Biochemist: The target is a phosphoribulokinase/uridine kinase domain-containing protein from an Oceanospirillaceae bacterium: MSMITSQQLLQQLQQQSQSQDCVVVAIDGFAGAGKSTLAKWLKEHLSECQIMALDDFYQPLTNKQCSQLTEEAALQAYLPTQALAQQLLQPLQQGQSISWQAQDWLTKKLSPEKTIVPRGVILVDGVFSSHKDFRPWVDLRVLVSTPPATCSRRVLARPQPSADWFAHWQRTETWFHTHNKTGLCVDYVTTGSVPQDVKLDMD

The starting nanobody, numbered sequentially along its chain, is: QVQLVESGGGLVQAGDSLRLSCAASGRTDSIKSLGWFRQAPGKERERVASIDLSDGDTDYADSVKGRFTISRDNAKRTLYLQMNTLKPEDTAVYYCAAYLNFFNLYWGQGTQVTVSS

Co-folded model of the target and the binder:
Amino acid sequence: MSMITSQQLLQQLQQQSQSQDCVVVAIDGFAGAGKSTLAKWLKEHLSECQIMALDDFYQPLTNKQCSQLTEEAALQAYLPTQALAQQLLQPLQQGQSISWQAQDWLTKKLSPEKTIVPRGVILVDGVFSSHKDFRPWVDLRVLVSTPPATCSRRVLARPQPSADWFAHWQRTETWFHTHNKTGLCVDYVTTGSVPQDVKLDMD
Amino acid sequence: QVQLVESGGGLVQAGDSLRLSCAASGRTDSIKSLGWFRQAPGKERERVASIDLSDGDTDYADSVKGRFTISRDNAKRTLYLQMNTLKPEDTAVYYCAAYLNFFNLYWGQGTQVTVSS
């Protein structure tokens, strides 16, 4: 893997999108690493770019599940990686448009239908996006390497009724990056820093 | 980051009304939905009322339908819960919540509502 700046990554994707109709890019890193900021910045600067946010697919776990599941089982409960690869990423790479709806965990309503067409750069943005189940269907893998302590501070910066949920998530993502050997299996590692004069939706 | 601050709680008698407020500050443009939750001692936190910001659709727990009304003032970034015909079983800490995505469900610190018989 190679270190890359956000501007170098943009140039790489501009070049690669000239030779491929559809370039699928995984952007991985701890919750709070800055993945979505990087993804939005890339989308604003690429001529054709769509974002598939894995936030739309994570499932909340009950307290019982958090106390009883191993980290490997918890990952699969948080994100059904095999099903997502088969139902969404594989068809996308085969030239098919894909669609899904996200559940609002406050209201329990489904979002309007979201669609990705197999054209341009497609950013798969989220923790676990470098999972082995996704690798056959992803052209480029990028790790945002923000230190875990910084990520934790960013996520926990607000008062929360319970910190135990996030502690369980952190154990799961720490286990994943260790066992996936993410730093060894990605193509690029970046800090995810973007130019400060582009501050749309920074929160 | 979104910050939520509840106010308006207190001690009231059964049958009284009370209006809760929740002031939202920070980057509020990405909020998809808002809601009120409550937690009585020894019980799980439960949803009381919610509002979808895309279409204004509201929903209520069965135990409060017809008695509670959720509303908001977009200009003031304030969410309200009008609570009428209060019962002792409504006694709880009431929390305001704002949903943006899986990792960004923000909560206020809560405001105590106590309904005496």

Structural biologist: All the structures and binding outcomes here are computed predictions, not measurements.

Biochemist: For binding, is D57→F an improvement or a regression from the starting design?

Structural biologist: A large predicted regression. The binder's D57, in CDR2, forms a salt bridge with target K109. Phenylalanine cannot pair with that charge, which may explain why the candidate has no reliable placement on the target. The starting design remains the incumbent, our best so far.

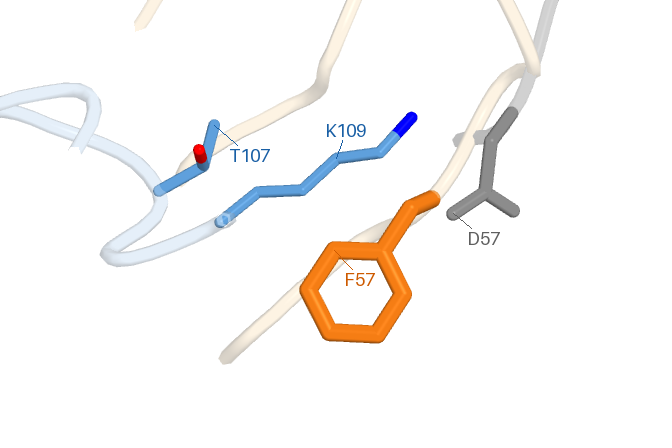
D57→F beside target T107 and K109, with the old side chain gray, the new one orange and target residues blue. Each close-up shows one of several predicted models, with close polar atoms joined by dashes; only those that persist from model to model count as bonds in the text.

Biochemist: Should L34→W with N101→D be considered a downgrade?

Structural biologist: Yes, a severe predicted downgrade. L34 in CDR1 only grazes target L106, and N101 in CDR3 only grazes target D55. With both changed, no convincing complex emerges. The bulky tryptophan may not fit, or the two aspartates may repel, but the effects cannot be separated. Neither change is kept.

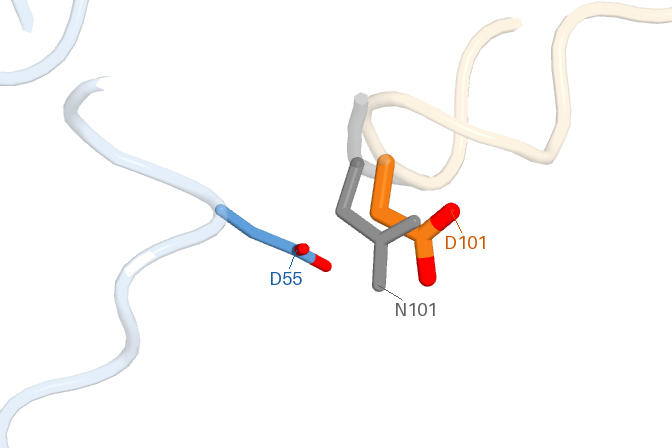
N101→D beside target D55.

Biochemist: Do S33→V, D57→Q and F102→M together strengthen or weaken the modelled complex?

Structural biologist: They are predicted to weaken it greatly, leaving the binding mode uncertain. Valine lacks the hydroxyl that lets S33 in CDR1 hydrogen-bond to target D104, and glutamine has no charge to offer target K109. In CDR3, methionine replaces a ring nestled against target Y58, Q59, P60, Y78, W165 and W169. Any of these losses could matter, and the incumbent stays.

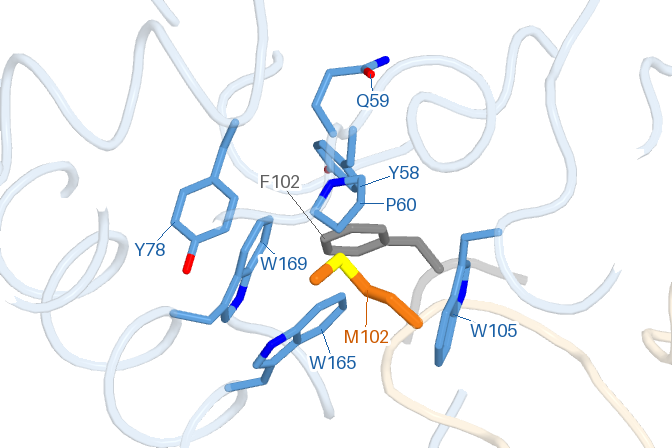
F102→M among target Y58, Y78, W105, W165 and W169.

Biochemist: Briefly, S50→A and binding?

Structural biologist: Essentially no predicted effect. The CDR2 serine brushes target L106 and T107, while the less polar alanine rests against both. Binder S33 and R47 also gain contact with L106, but binder F102 loses target Q59 and P60. The gains and losses may cancel, and the serine stays.

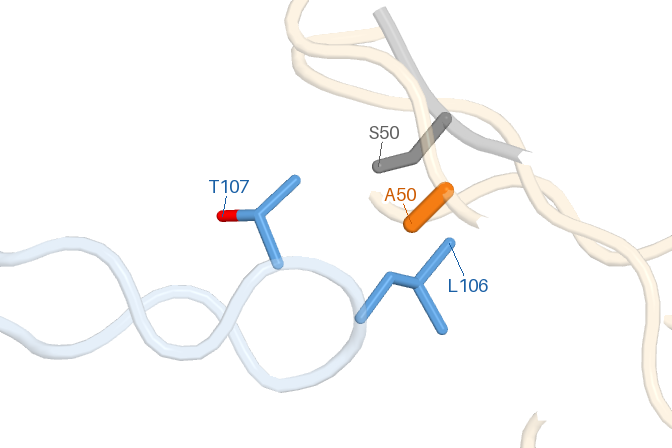
S50→A beside target L106 and T107.

Biochemist: Is weaker binding expected from the binder changes D55→R and N101→D?

Structural biologist: No, better binding is expected. In CDR2, position 55 trades a salt bridge with target K109 for packing against target P112, plausibly thanks to arginine's longer reach. Binder D52 also loses its bridge to K109, binder F102 loses target Y78, and the new D101 sits near the like charge of the target's own D55. These contacts do not readily explain the gain, but both changes enter the new incumbent.

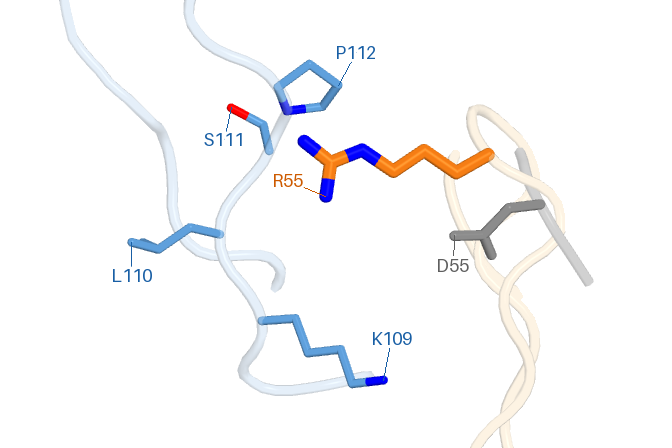
Binder D55→R beside target K109, L110, S111 and P112.

Biochemist: Might a candidate with R27→K, R55→G and Y99→N be expected to bind more poorly?

Structural biologist: Yes, far poorer binding is expected, with no dependable pose. R27 in CDR1 hardly reaches target M202, and lysine preserves its charge. The other changes look more costly: glycine removes the side chain lying on target P112, and asparagine replaces a broad CDR3 ring covering target D104, W105 and L106. All three are dropped.

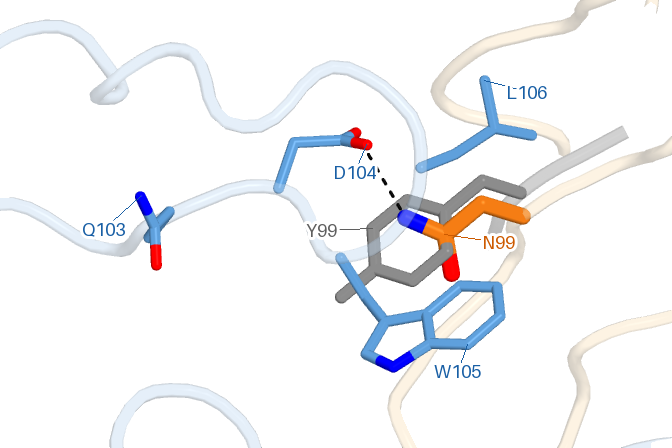
Y99→N beside target Q103, D104, W105 and L106.

Biochemist: Is G35→R with Y106→K an improvement or a regression?

Structural biologist: A marked regression in the prediction, which cannot place the binder with confidence. G35 in CDR1 lies at the edge of target L106, where a long, charged side chain may lack room. Binder Y106 in CDR3 leans on target R158 and P159, so lysine would bring a positive charge toward an arginine. Either could hurt, and the incumbent holds.

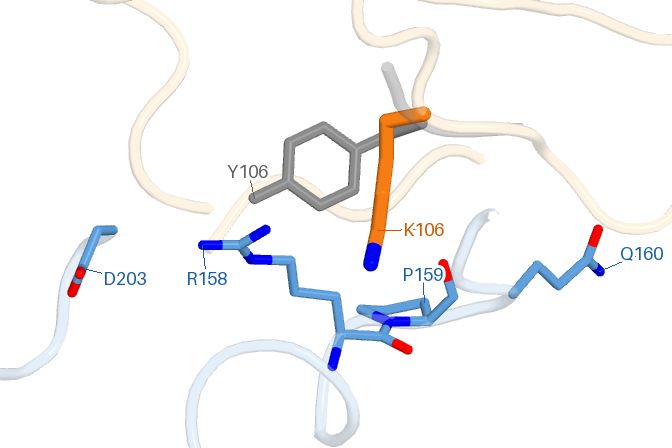
Y106→K, overlaid on the earlier design's pose, near target R158, P159, Q160 and D203.

Biochemist: Should we count S33→I, F102→M and F103→W as a downgrade?

Structural biologist: Yes, a steep one as modelled, with no settled complex. Isoleucine cannot make serine's hydrogen bond to target D104, and methionine removes the ring at 102. F103, also in CDR3, fits against target A31, D55, Y58, W165 and W169, where tryptophan might be too large. Being hydrophobic is apparently not enough, and the set is discarded.

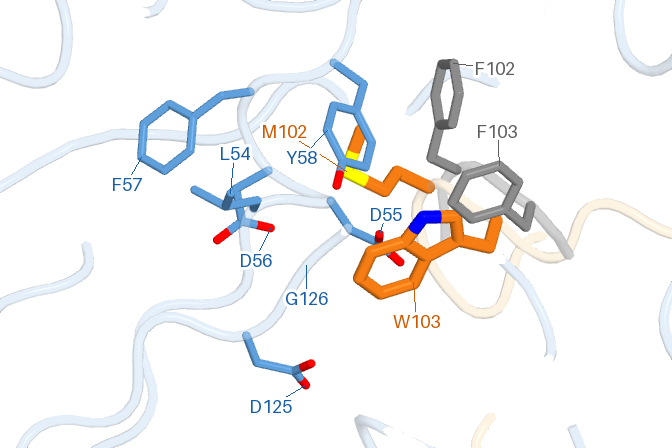
F102→M and F103→W, overlaid on the earlier design's pose, near target L54, D55, D56, F57 and Y58.

Biochemist: Does F102→L with Y106→K strengthen or weaken the modelled complex?

Structural biologist: It weakens the predicted complex sharply, and no clear pose remains. Leucine lacks the flat face that F102 presents to target Y58, W165 and W169, which may matter among so many aromatics. But the lysine near target R158 could equally be responsible. The incumbent is unchanged.

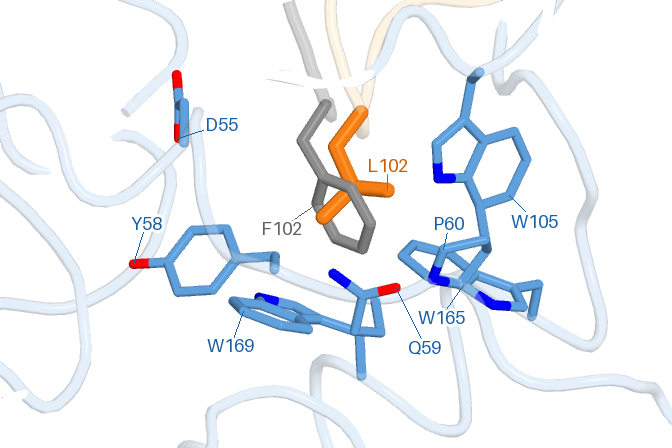
F102→L among target Y58, Q59, P60, W165 and W169.

Biochemist: In short, what does Y99→R do to binding?

Structural biologist: It badly impairs predicted binding. The tyrosine lies along target D104, W105 and L106. Arginine could in principle pair with D104, yet this candidate finds no trustworthy arrangement. Here the charge seems not to make up for the ring, so the incumbent keeps its tyrosine.

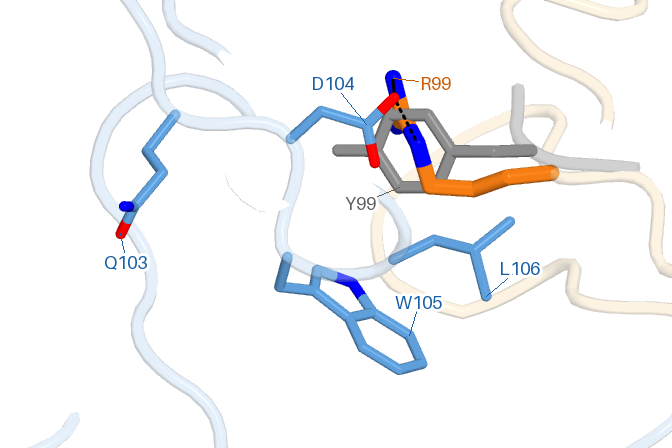
Y99→R beside target Q103, D104, W105 and L106.

Biochemist: Is a candidate with S50→L and Y106→G predicted to bind less well than the incumbent?

Structural biologist: Yes, far weaker binding is predicted, with no reliable placement. Binder S50 only brushes target L106 and T107, and although alanine is tolerated, leucine may crowd them. Glycine also strips away the ring resting on target R158 and P159. Neither change is kept.

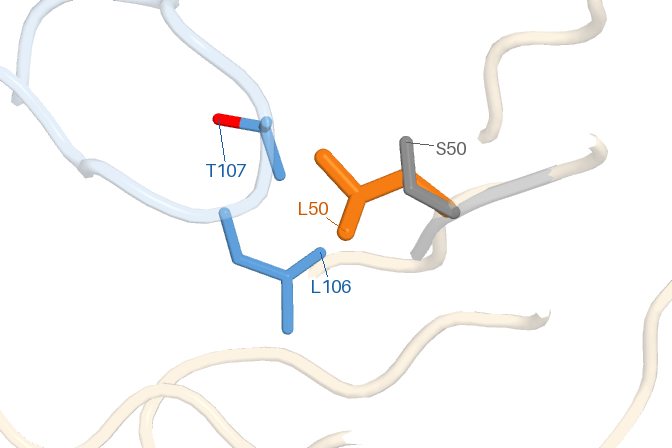
S50→L, overlaid on the earlier design's pose, beside target L106 and T107.

Biochemist: Might a candidate with Y99→R, F103→P and N104→F be expected to bind more poorly?

Structural biologist: No, it is expected to bind better. The binder shifts, and its R99 forms salt bridges with target D55 and D104 while still lying along D104, W105 and L106. Binder P103 retains phenylalanine's contacts with target A31, W165 and W169, gives up D55, Y58 and a backbone hydrogen bond to R158, and adds F166. Binder position 104 exchanges its hydrogen bond to target R158 for packing on target A31, G32 and F166.

Since arginine alone fares so poorly, I infer that one or both of its CDR3 partners reshape the loop so it can reach the acids, perhaps through proline's constrained backbone. All three changes carry forward into the new incumbent.

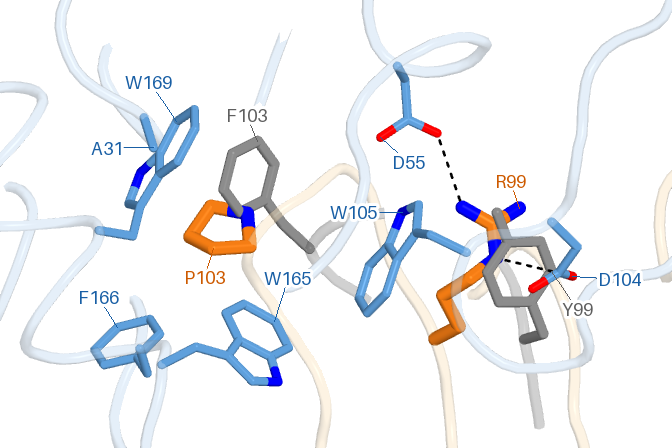
F103→P and Y99→R among target A31, D55, D104, W105, W165, F166 and W169.

Biochemist: Is R55→D with R99→Y an improvement or a regression?

Structural biologist: A large predicted regression. The restored aspartate loses target P112 and finds no steady partner. Tyrosine keeps the packing at 99 and hydrogen-bonds to the backbone of target Q103, but forfeits the salt bridges. The pose moves, and a regained bridge from binder D57 to target K109 does not rescue it. Both arginines stay.

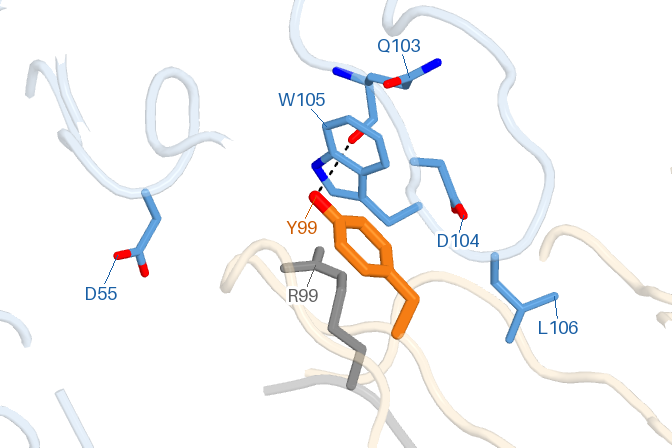
R99→Y beside target D55, Q103, D104, W105 and L106.

Biochemist: Should S33→F, A97→I and R99→V be considered a downgrade?

Structural biologist: Yes, a major predicted downgrade, without a credible pose. Target D104 loses both its hydrogen bond from binder S33 and its salt bridge from binder R99, and nonpolar replacements probably suit that acid poorly. Isoleucine also adds bulk in CDR3 where A97 just reaches target L106. None is retained.

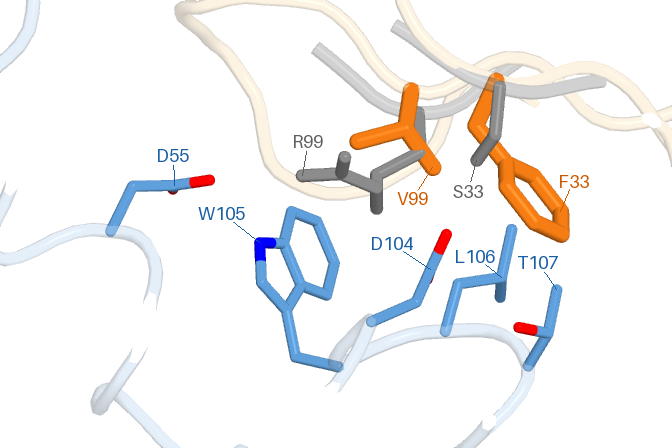
R99→V and S33→F, overlaid on the earlier design's pose, near target D55, D104, W105, L106 and T107.

Biochemist: Does D29→Y strengthen or weaken the modelled complex?

Structural biologist: It is predicted to strengthen it. The CDR1 aspartate has no lasting contact, whereas tyrosine settles against target L200 and M202. Its ring plausibly extends the interface over these nonpolar side chains. This candidate becomes the incumbent.

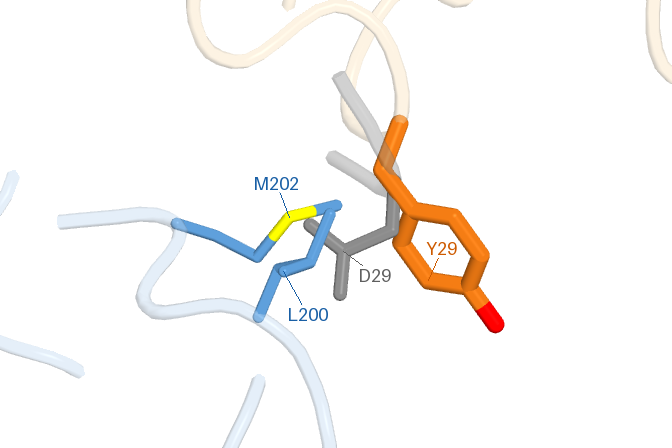
D29→Y beside target L200 and M202.

Biochemist: Briefly, F102→R and binding?

Structural biologist: It greatly impairs predicted binding. Binder F102 sits among target Y58, Q59, P60, Y78, W105, W165 and W169, with a backbone hydrogen bond to target D55. Arginine touches only D55, and the binder shifts, separating its R99 from that acid and its R55 from target P112. This largely aromatic pocket seems ill suited to arginine's charge, so phenylalanine stays.

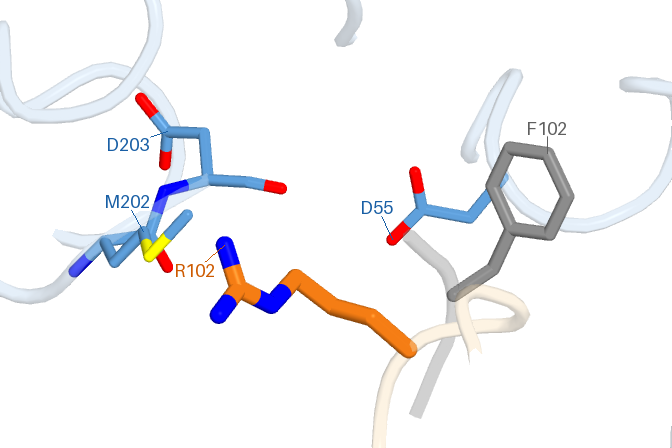
F102→R, with the old binder overlaid on the new pose, near target D55, M202 and D203.

Biochemist: Which design is best overall?

Structural biologist: The one with D29→Y, D55→R, Y99→R, N101→D, F103→P and N104→F. It has a confidently modelled interface and is predicted to bind far better than the start: QVQLVESGGGLVQAGDSLRLSCAASGRTYSIKSLGWFRQAPGKERERVASIDLSRGDTDYADSVKGRFTISRDNAKRTLYLQMNTLKPEDTAVYYCAARLDFPFLYWGQGTQVTVSS

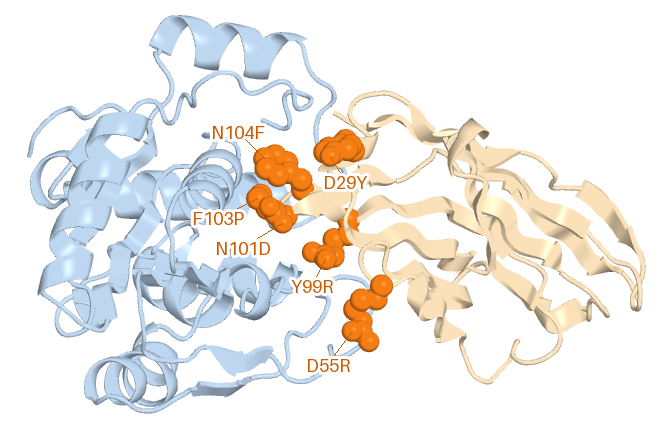
The whole final complex, with the target pale blue, the binder pale orange and side chains that differ from the start as orange spheres.

Biochemist: What does this target want from a binder?

Structural biologist: The predictions favor a CDR3 with phenylalanine at 102 in the aromatic pocket, followed by P103 and F104 against target A31 and F166. In that setting, they favor arginine at 99 bridging target D55 and D104, with the binder's small, polar S33 also serving D104. Further out, they favor tyrosine at 29 on target L200 and M202, and R55 on target P112, though the latter's gain comes only alongside binder D101.

They disfavor arginine at 102, phenylalanine at 57 in the starting design, and R99 without its loop partners. Nonpolar residues at 33 and loss of the binder's Y106 also look risky, although those appear only in combination with other changes.